# Editing a minibinder against a hydrogenase nickel incorporation protein

The target was the hydrogenase nickel incorporation protein from Fervidicoccus fontis.

Target sequence: MNMHEIAIAQGIIEAIKEKAFHEKISEVKVLFGELQNIDINIVMNYVTMTLESLNIKVKLSYEIREARFKCNKCGYEWSLSDVSLSEDEREMIHFMPEAVHTVVSCPNCKSSDFEVLDGKNVMMLVR

Starting binder sequence: VEEEIPVYGMSKKDFEKGLKLFLKFMRRKWNKLADEDSEEELRKIFAKTIKAALARFRKAYALAKKFKRVIAELNPDKLEAKFVFTEKKD

In silico complex, binder last:
């Protein structure tokens, strides 16, 4: 679990380094998709410490993005709060959010043919 | 103008752990199926999920410049997947 958070933190750091190579940046907001349930404190502490060691000065913040779904069959929209997941199911999605279609179905028509509108993965905004 | 930039942090070990859990869940669902229509739906979910996960993993490793190629051989009839990783030259 902590190894996954470190990999995500390293991905954030690499993206920041790439952007800073091409342009001046001052702020980074990390958008944690609810579906993966990433340990935010582990990620943000690692990113903060690493950027300090690299002498990269950016203002860090974060936001949690609600996981939202839309059924392709019937058009119904719902959120993760409308879904009951076991601990094993949450662990699978934590590592492989693409597997959400095996454990979630449309509450209205029971179809597994839905799209994830938001809240699936980790994203960031750079300013 | 701000835009959302995807973060592609994923180790090979984490990808393999996620895959192992996914295959375990798919096997459990398969063993509980009662008809062939349900089997076909499960095969479609299997293929779609693996393809999407591989795409994300390829982007993670392309950005990290660690692997030249990741090849997936899928057997949906047996719920099996094989991955071959070719490392990039330093």
């Amino acid at each position: 679990m902590n190894m996954h958070e470190i990999a995500i933190a390293q991905g954030i750091i690499e993206a920041i380094k790439e952007k800073a190579f091409h342009e001046k940046i001052s702020e980074v907001k990390v958008l944690f998709g609810e579906l993966q349930n990433i340990d935010i404190n582990i990620v943000m502490n690692y990113v903060t410490m690493t950027l300090e060691s690299l002498n990269i000065k950016v203002k860090l913040s974060y936001e949690i993005r609600e996981a939202r779904f839309k059924c392709n069959k019937c058009g119904y929209e719902w959120s993760l709060s409308d879904v009951s997941l076991s601990e094993d199911e949450r662990e699978m999605i934590h590592f492989m959010p693409e597997a959400v279609h095996t454990v979630v179905s449309c509450p209205n028509c029971k179809s597994s043919d839905f799209e994830v509108l938001d809240g699936k993965n980790v994203m960031m905004l750079v300013r | 103008v701000e835009e959302e930039i995807p973060v592609y942090g994923m180790s090979k070990k984490d990808f393999e752990k996620g895959l192992k859990l996914f295959l375990k869940f798919m096997r459990r669902k398969w063993n509980k199926l009662a008809d062939e229509d349900s089997e076909e739906e499960l095969r479609k979910i299997f293929a779609k999920t693996i393809k999407a996960a591989l795409a994300r993993f390829r982007k993670a490793y392309a950005l990290a410049k660690k692997f030249k190629r990741v090849i997936a051989e899928l057997n949906p009839d047996k719920l099996e997947a094989k991955f071959v990783f070719t490392e990039k030259k330093d």

All structures and binding outcomes here were computed, not measured.

## Glu4Met, Ile45Leu and Arg56Leu

In the binder's first strand, Glu4 touched target Leu31 and Leu125 and formed a salt bridge with Arg65. In its second helix, Ile45 met target Thr102, while Arg56 engaged target Phe95, Pro97 and Glu98. With Glu4Met, Ile45Leu and Arg56Leu, predicted binding was about the same, so the starting design remained the current lead.

Met4 lay against target Met123 and Leu125, Leu45 moved to target His101, and Leu56 lost contact. Binder Glu3 gained bonds to target Lys19 and Val126, perhaps offsetting the lost salt bridges.

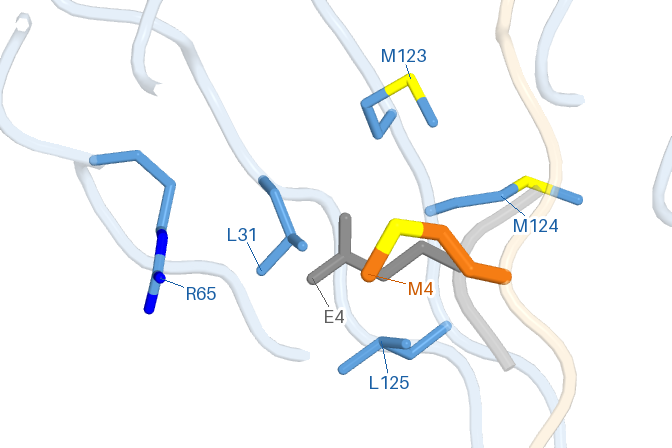
Glu4Met near target Arg65, Met123 and Leu125, with the old side chain gray, the new one orange and target residues blue. Here and below, any dashes link polar atoms that lie close in one sampled model; only those that persist from model to model count as bonds in the text.

## Asp14Leu, Phe22Val and Leu63His

Asp14Leu and Phe22Val changed the binder's first helix, where Asp14 touched target His4 and Phe95, and Phe22 covered target Met92, Met96, Ala99 and Thr102. Leu63His lay outside the interface. The variant was predicted to bind much like the current lead and was set aside.

Leu14 exchanged a hydrogen bond to target His4 for contact with Met3. Val22 reached only target Met92 and Met96, though binder Phe15 joined it on Met96, possibly compensating.

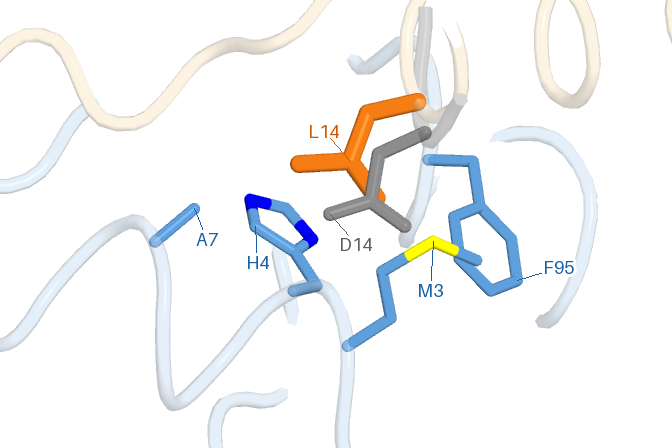
Asp14Leu beside target Met3, His4, Ala7 and Phe95.

## Ile5Glu, Phe25Met and Lys29Ser

Ile5Glu replaced a strand residue resting on target Lys19 and Val126. In the first helix, Phe25Met removed a ring lying on target Glu89 and Met92, and Lys29Ser a lysine bonded to the target Thr102 backbone. Predicted binding hardly moved, and the current lead stayed.

Glu5 paired with target Lys19 and kept the backbone bond to Met124. Met25 added target Asp88, while Ser29 fell out of reach. The new salt bridge may have balanced the losses.

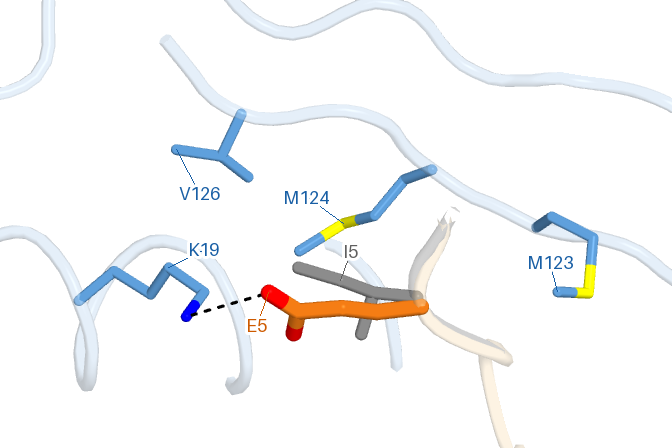
Ile5Glu with target Lys19, Met124 and Val126.

## Glu4Asp, Leu21Gln and Leu63Ile

Glu4Asp shortened the partner of target Arg65, Leu21Gln altered a first-helix residue touching target Glu91 and Met92, and Leu63Ile lay off the interface. Modelled affinity was similar, and none was kept.

Asp4 touched only target Met123, while Gln21 retained its neighbors and hydrogen-bonded to target Glu91. The Arg65 salt bridge appeared dispensable.

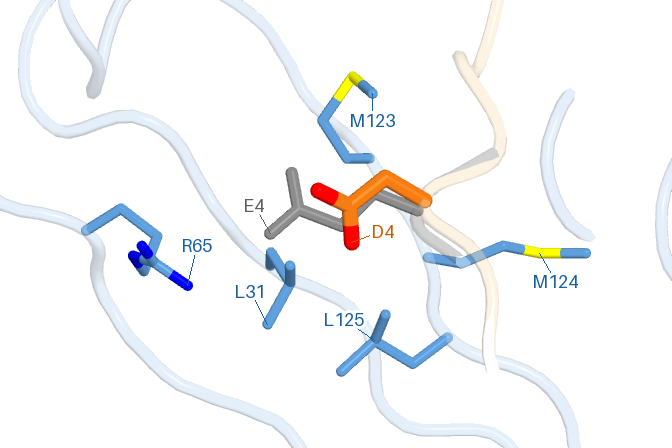
Glu4Asp near target Leu31, Arg65, Met123 and Leu125.

## Val1Asn, Glu4Leu and Met10Val

Glu4Leu removed the acid beside target Leu31, Arg65 and Leu125. Val1Asn and Met10Val changed loop residues, the first without steady contact and the second grazing target Ala7. This variant was predicted to bind more tightly and became the current lead.

Leu4 settled on target Met123 and Leu125, while Asn1 and Val10 only brushed the target. Binder Glu3 gained a backbone hydrogen bond to target Val126 and a salt bridge to Lys19, despite approaching the like-charged Glu23. Longer strand pairing may have helped, but similar contacts had accompanied Met4 without a net gain, and no edit was isolated.

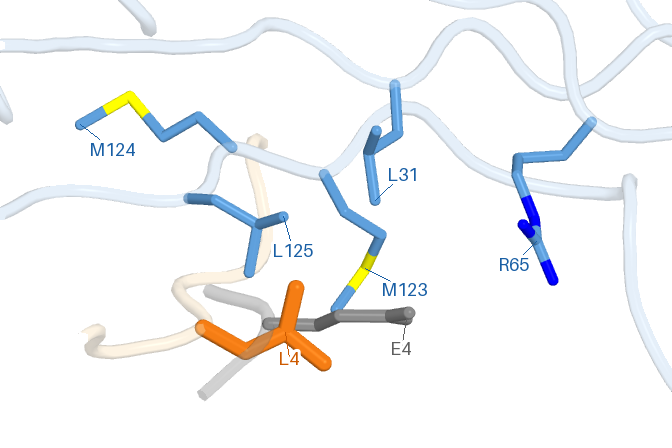
Glu4Leu near target Leu31, Arg65, Met123 and Leu125.

## Phe22Leu, Ile45Arg and Ala53Ser

Phe22Leu removed the ring spanning target Met92, Met96, Ala99 and Thr102. In the second helix, Ile45Arg changed a contact with target His101 and Ser112, and Ala53Ser one with Glu98. The variant was predicted to bind far more weakly and was dropped.

Leu22 kept only the methionines, Arg45 hydrogen-bonded to target Ser112, and Ser53 bonded to target Glu98 while touching Met96. Binder Leu19 left Met96. A hydroxyl beside that nonpolar residue may have been costly. Lost reach at position 22 seemed an incomplete explanation, since valine had been tolerated.

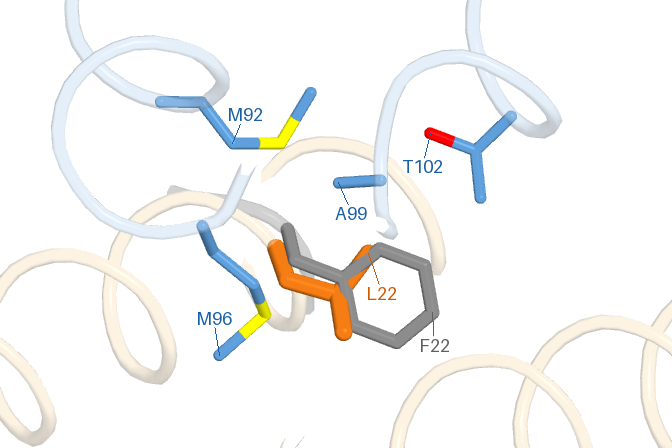
Phe22Leu against target Met92, Met96, Ala99 and Thr102.

## Glu2Asp, Glu41Asn and Arg56Tyr

Glu2Asp and Arg56Tyr replaced the salt-bridge partners of target Arg127 and Glu98, respectively. Glu41Asn changed a second-helix residue skimming target Ser112. Predicted binding was essentially unchanged, leaving the current lead in place.

Asp2 and Tyr56 made only faint contact, whereas Asn41 hydrogen-bonded to target Ser112. Exposed salt bridges often contribute little because water competes for the charges, which may have applied here.

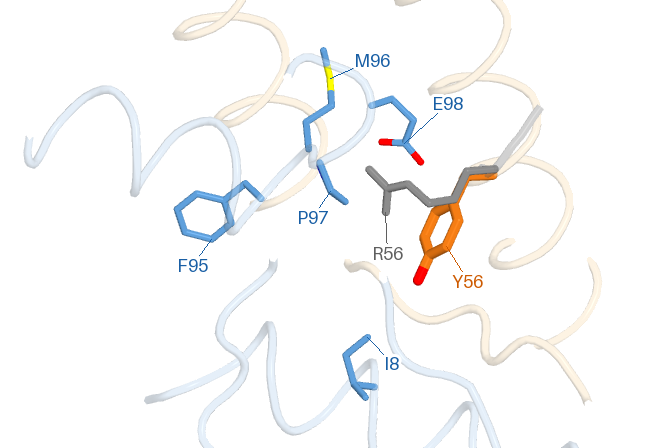
Arg56Tyr near target Ile8, Pro97 and Glu98.

## Leu4Glu, Asp14Glu and Ile50Val

Leu4Glu reverted the residue on target Met123 and Leu125. Asp14Glu lengthened the acid beside target Met3, His4 and Phe95, and Ile50Val trimmed a second-helix residue grazing target Met96. The variant was predicted to bind comparably and was not adopted.

Glu4 regained target Arg65, and binder Glu3 lost its bonds. Glu14 hydrogen-bonded to the target backbone at Met3 and His4. Either this compensated, or Leu4 alone mattered little.

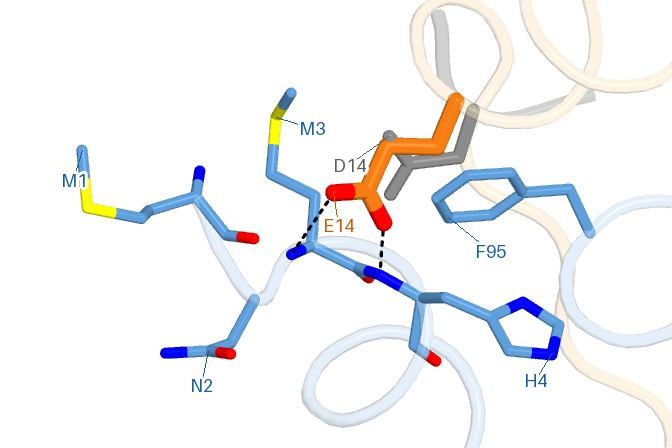
Asp14Glu beside target Met3, His4 and Phe95.

## Asp14Glu, Lys29Arg and Ala52Gly

Asp14Glu, beside target His4, came this time with Lys29Arg at the contact with target Thr102 and Ala52Gly at one with Glu98. Computed affinity stayed level, and the current lead stood.

Glu14 again bonded to the target backbone, and Arg29 bonded to target His101, Thr102 and Ser112. Gly52 scarcely reached target Glu98. The extra hydrogen bonds may merely have replaced bonds to water, or been offset by glycine's cost in a helix.

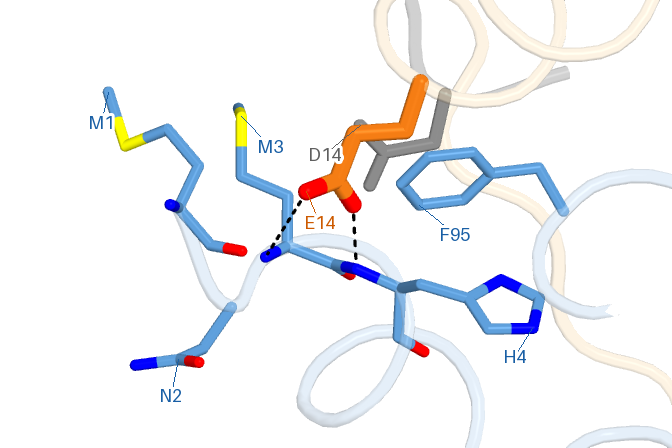
Asp14Glu with target Met1, Met3, His4 and Phe95.

## Phe22Gly, Phe25Trp and Ala53Leu

Phe22Gly stripped the side chain covering target Met92 and Met96. Phe25Trp enlarged the ring on target Asp88, Glu89 and Met92, and Ala53Leu added bulk beside target Glu98. The combination was predicted to bind more weakly and was discarded.

Gly22 made only glancing contacts, Trp25 added target Val103, and Leu53 shifted onto target Met96, which binder Phe15 and Leu19 both left. Disturbed packing around that methionine was a plausible cause.

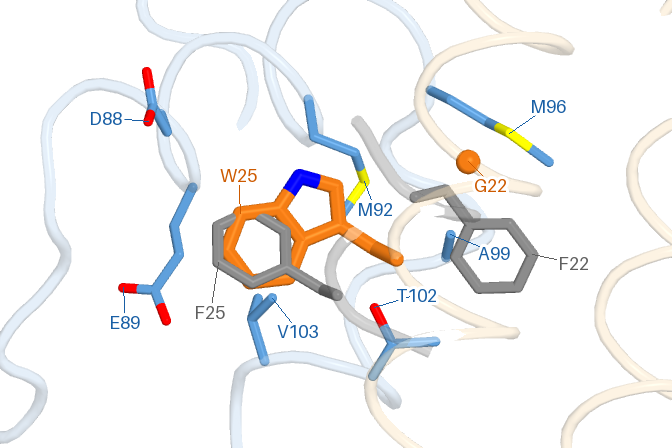
Phe25Trp and Phe22Gly near target Glu89, Met92, Met96 and Val103.

## Glu3Gln

Glu3Gln neutralized a strand residue that paired with target Lys19, sat near Glu23 and bonded to the Val126 backbone. The predicted affinity showed no clear change, so Glu3 was retained.

Gln3 kept the backbone bond and hydrogen-bonded to target Lys19. Losing an attraction and a repulsion together probably left little net effect.

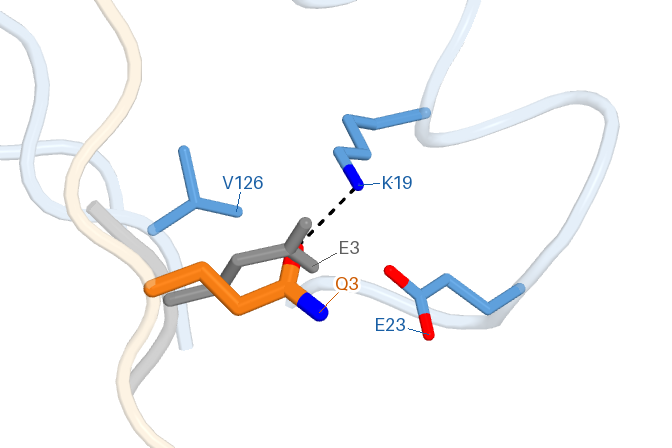
Glu3Gln with target Lys19, Glu23 and Val126.

## Phe22Asp, Lys24Leu and Glu41Asp

Phe22Asp put an acid where the ring had covered target Met92 and Met96. Lys24Leu removed a first-helix partner of target Asp88, and Glu41Asp shortened a residue near target Ser112. Predicted to bind more weakly, this variant was not kept.

Asp22 retained the ring's neighbors and hydrogen-bonded to target Thr102, while Leu24 and Asp41 made no lasting contact. Burying a charge among methionines was likely unfavorable, although the lost salt bridge could have contributed.

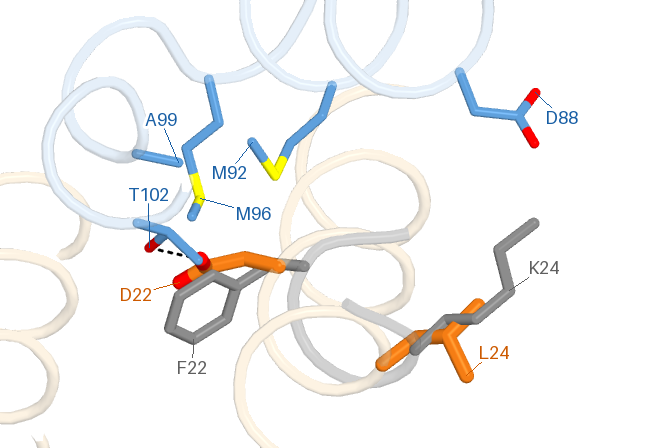
Phe22Asp and Lys24Leu near target Asp88, Met92, Met96 and Thr102.

## Glu3Asp, Leu4Ile and Arg56Leu

Glu3Asp shortened the partner of target Lys19, Leu4Ile reshaped the contact with target Met123 and Leu125, and Arg56Leu removed the charge facing target Glu98. The result was predicted to bind more weakly than the current lead, which stayed.

Asp3 and Ile4 preserved the strand contacts. Leu56 touched target Glu98 without a salt bridge, binder Ala53 left Glu98, and binder Phe15 left target Met96. Because earlier variants had tolerated losing Arg56, the contacts did not clearly explain the decline.

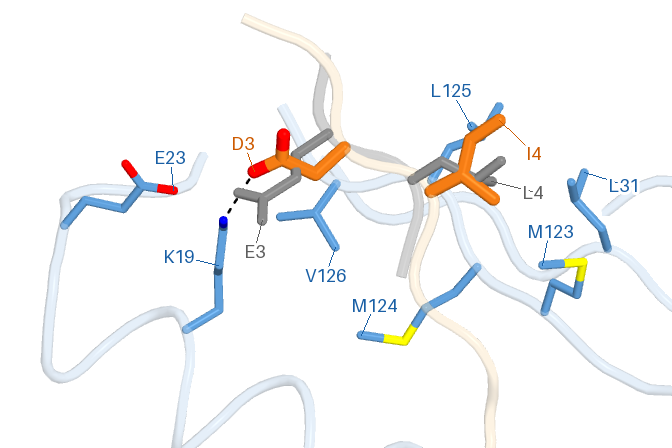
Glu3Asp and Leu4Ile beside target Lys19, Met123, Leu125 and Val126.

## Gly18Ser, Leu19Tyr and Ala53Gly

In the binder's first helix, Gly18 lightly touched target Met92, Phe95 and Met96, and Leu19 rested on Met96. Gly18Ser and Leu19Tyr enlarged both, while Ala53Gly removed a methyl beside target Glu98. The variant was predicted to bind more weakly and was left behind.

Ser18 bonded to the target Met92 backbone, but Tyr19 lost contact, Gly53 made little, and binder Asp14 released target His4. Added bulk may have shifted the first helix, and glycine may have loosened the second.

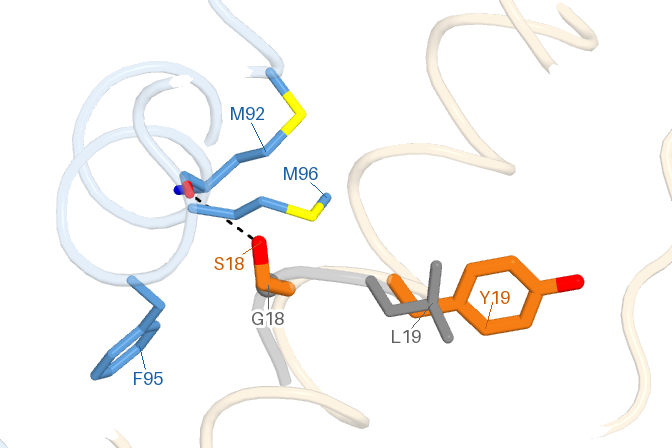
Gly18Ser and Leu19Tyr near target Met92, Phe95 and Met96.

## Met26Val, Ile45Arg and Thr49Val

Met26Val shortened a first-helix residue on target Thr102. Ile45Arg changed the neighbor of target His101 and Ser112, and Thr49Val removed a hydroxyl beside target Glu98 and Ala99. Binding was expected to be about equal, and the edits went no further.

Val26 lost contact, but binder Arg45 and Phe25 reached target Thr102, perhaps filling in. Val49, similar in shape to threonine, kept the same neighbors.

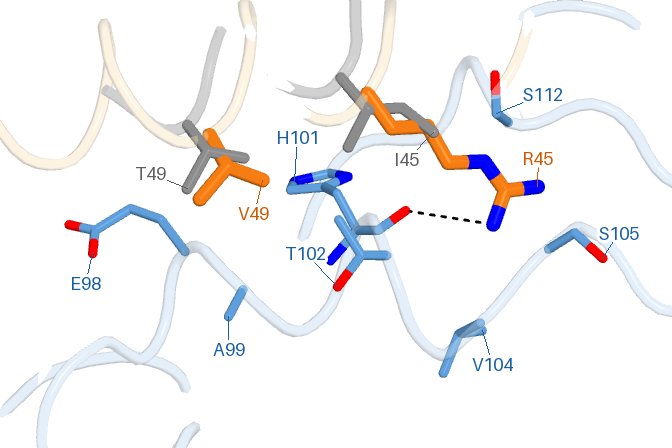
Ile45Arg and Thr49Val with target Glu98, Ala99, Thr102 and Ser112.

## Phe25Arg

Phe25Arg replaced the ring lying on target Asp88, Glu89 and Met92. It made little difference to predicted binding, so phenylalanine stayed.

Arg25 formed a salt bridge with target Glu89, hydrogen-bonded to Thr102 and touched Met92 and Val103. Binder Lys24 lost its pairing with target Asp88. A long chain with a charged tip apparently suited this mixed surface as well as a ring did.

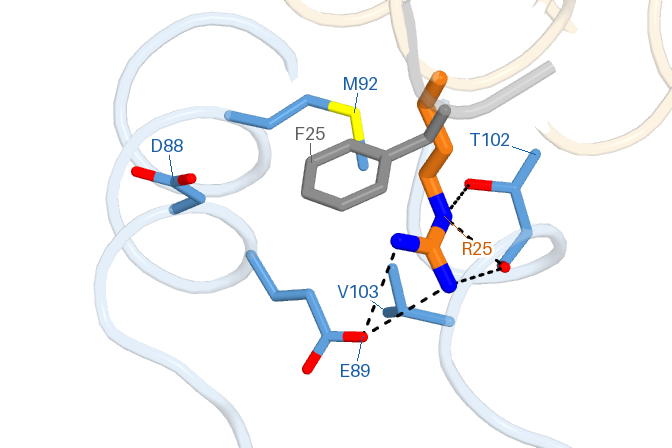
Phe25Arg among target Asp88, Glu89, Met92, Thr102 and Val103.

## Lys17Tyr

Lys17Tyr changed a first-helix residue that touched only target Phe95. With this edit alone, the design was predicted to bind more tightly, and it became the current lead.

Tyr17 lay against target Phe95 and Glu91 and hydrogen-bonded to the latter. Tyrosine probably suited the site by offering a ring to the aromatic neighbor and a hydroxyl to the acid. Other contacts shifted too: binder Phe25 gained target Thr102 and Val103, while binder Lys24 lost target Asp88.

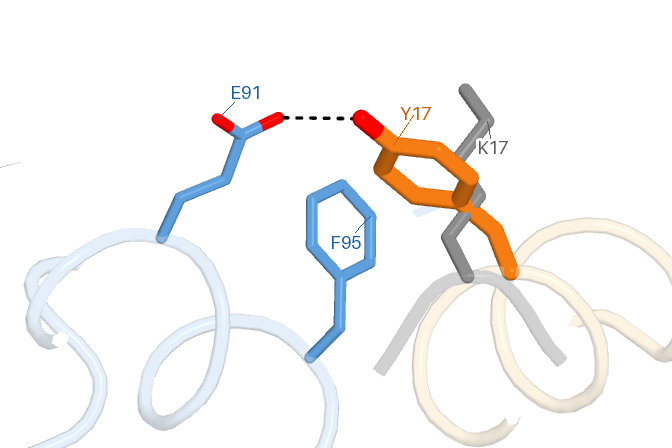
Lys17Tyr beside target Glu91 and Phe95.

## The design with Val1Asn, Glu4Leu, Met10Val and Lys17Tyr

The best design overall carried these four edits. It was predicted to bind far more tightly than the start, with a confidently modelled interface.

Final binder sequence: NEELIPVYGVSKKDFEYGLKLFLKFMRRKWNKLADEDSEEELRKIFAKTIKAALARFRKAYALAKKFKRVIAELNPDKLEAKFVFTEKKD

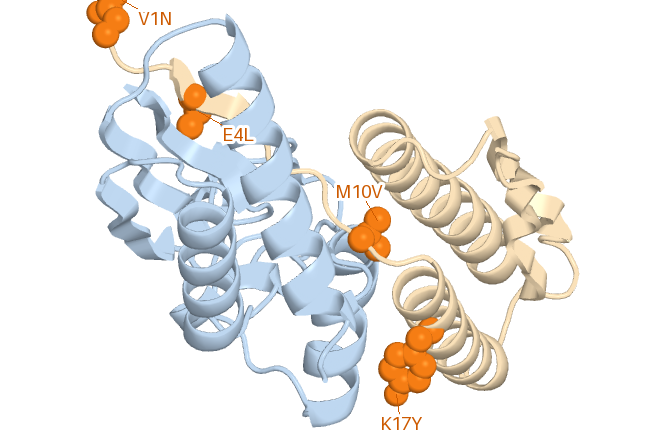
The final complex, with the target pale blue, the binder pale orange and side chains differing from the start as orange spheres.

## What the predictions favored

The predictions favored a binder strand paired with the target's, with backbone hydrogen bonds from binder positions 3, 5 and 7 to target Val126, Met124 and Val122. Leu4, Ile5, Pro6 and Val7 supplied the binder's nonpolar packing there, although glutamate was tolerated at 4 or 5 alongside other edits.

On the helical face, the clearest preference was tyrosine at binder position 17, against target Glu91 and Phe95. Around target Met92 and Met96, the predictions favored a nonpolar residue at binder position 22, with Gly18, Leu19 and Ala53 left intact. Binder position 25 accepted phenylalanine, methionine or arginine, and position 14 accepted either acid or leucine.

The main thing to avoid was disturbing the packing around target Met96. Variants with leucine, glycine or aspartate at binder position 22 were predicted to bind more weakly, though one with valine held level. Every variant replacing Ala53 also lost predicted affinity, but none of these edits was tested alone. Extra hydrogen bonds and salt bridges were no reliable route to tighter predicted binding.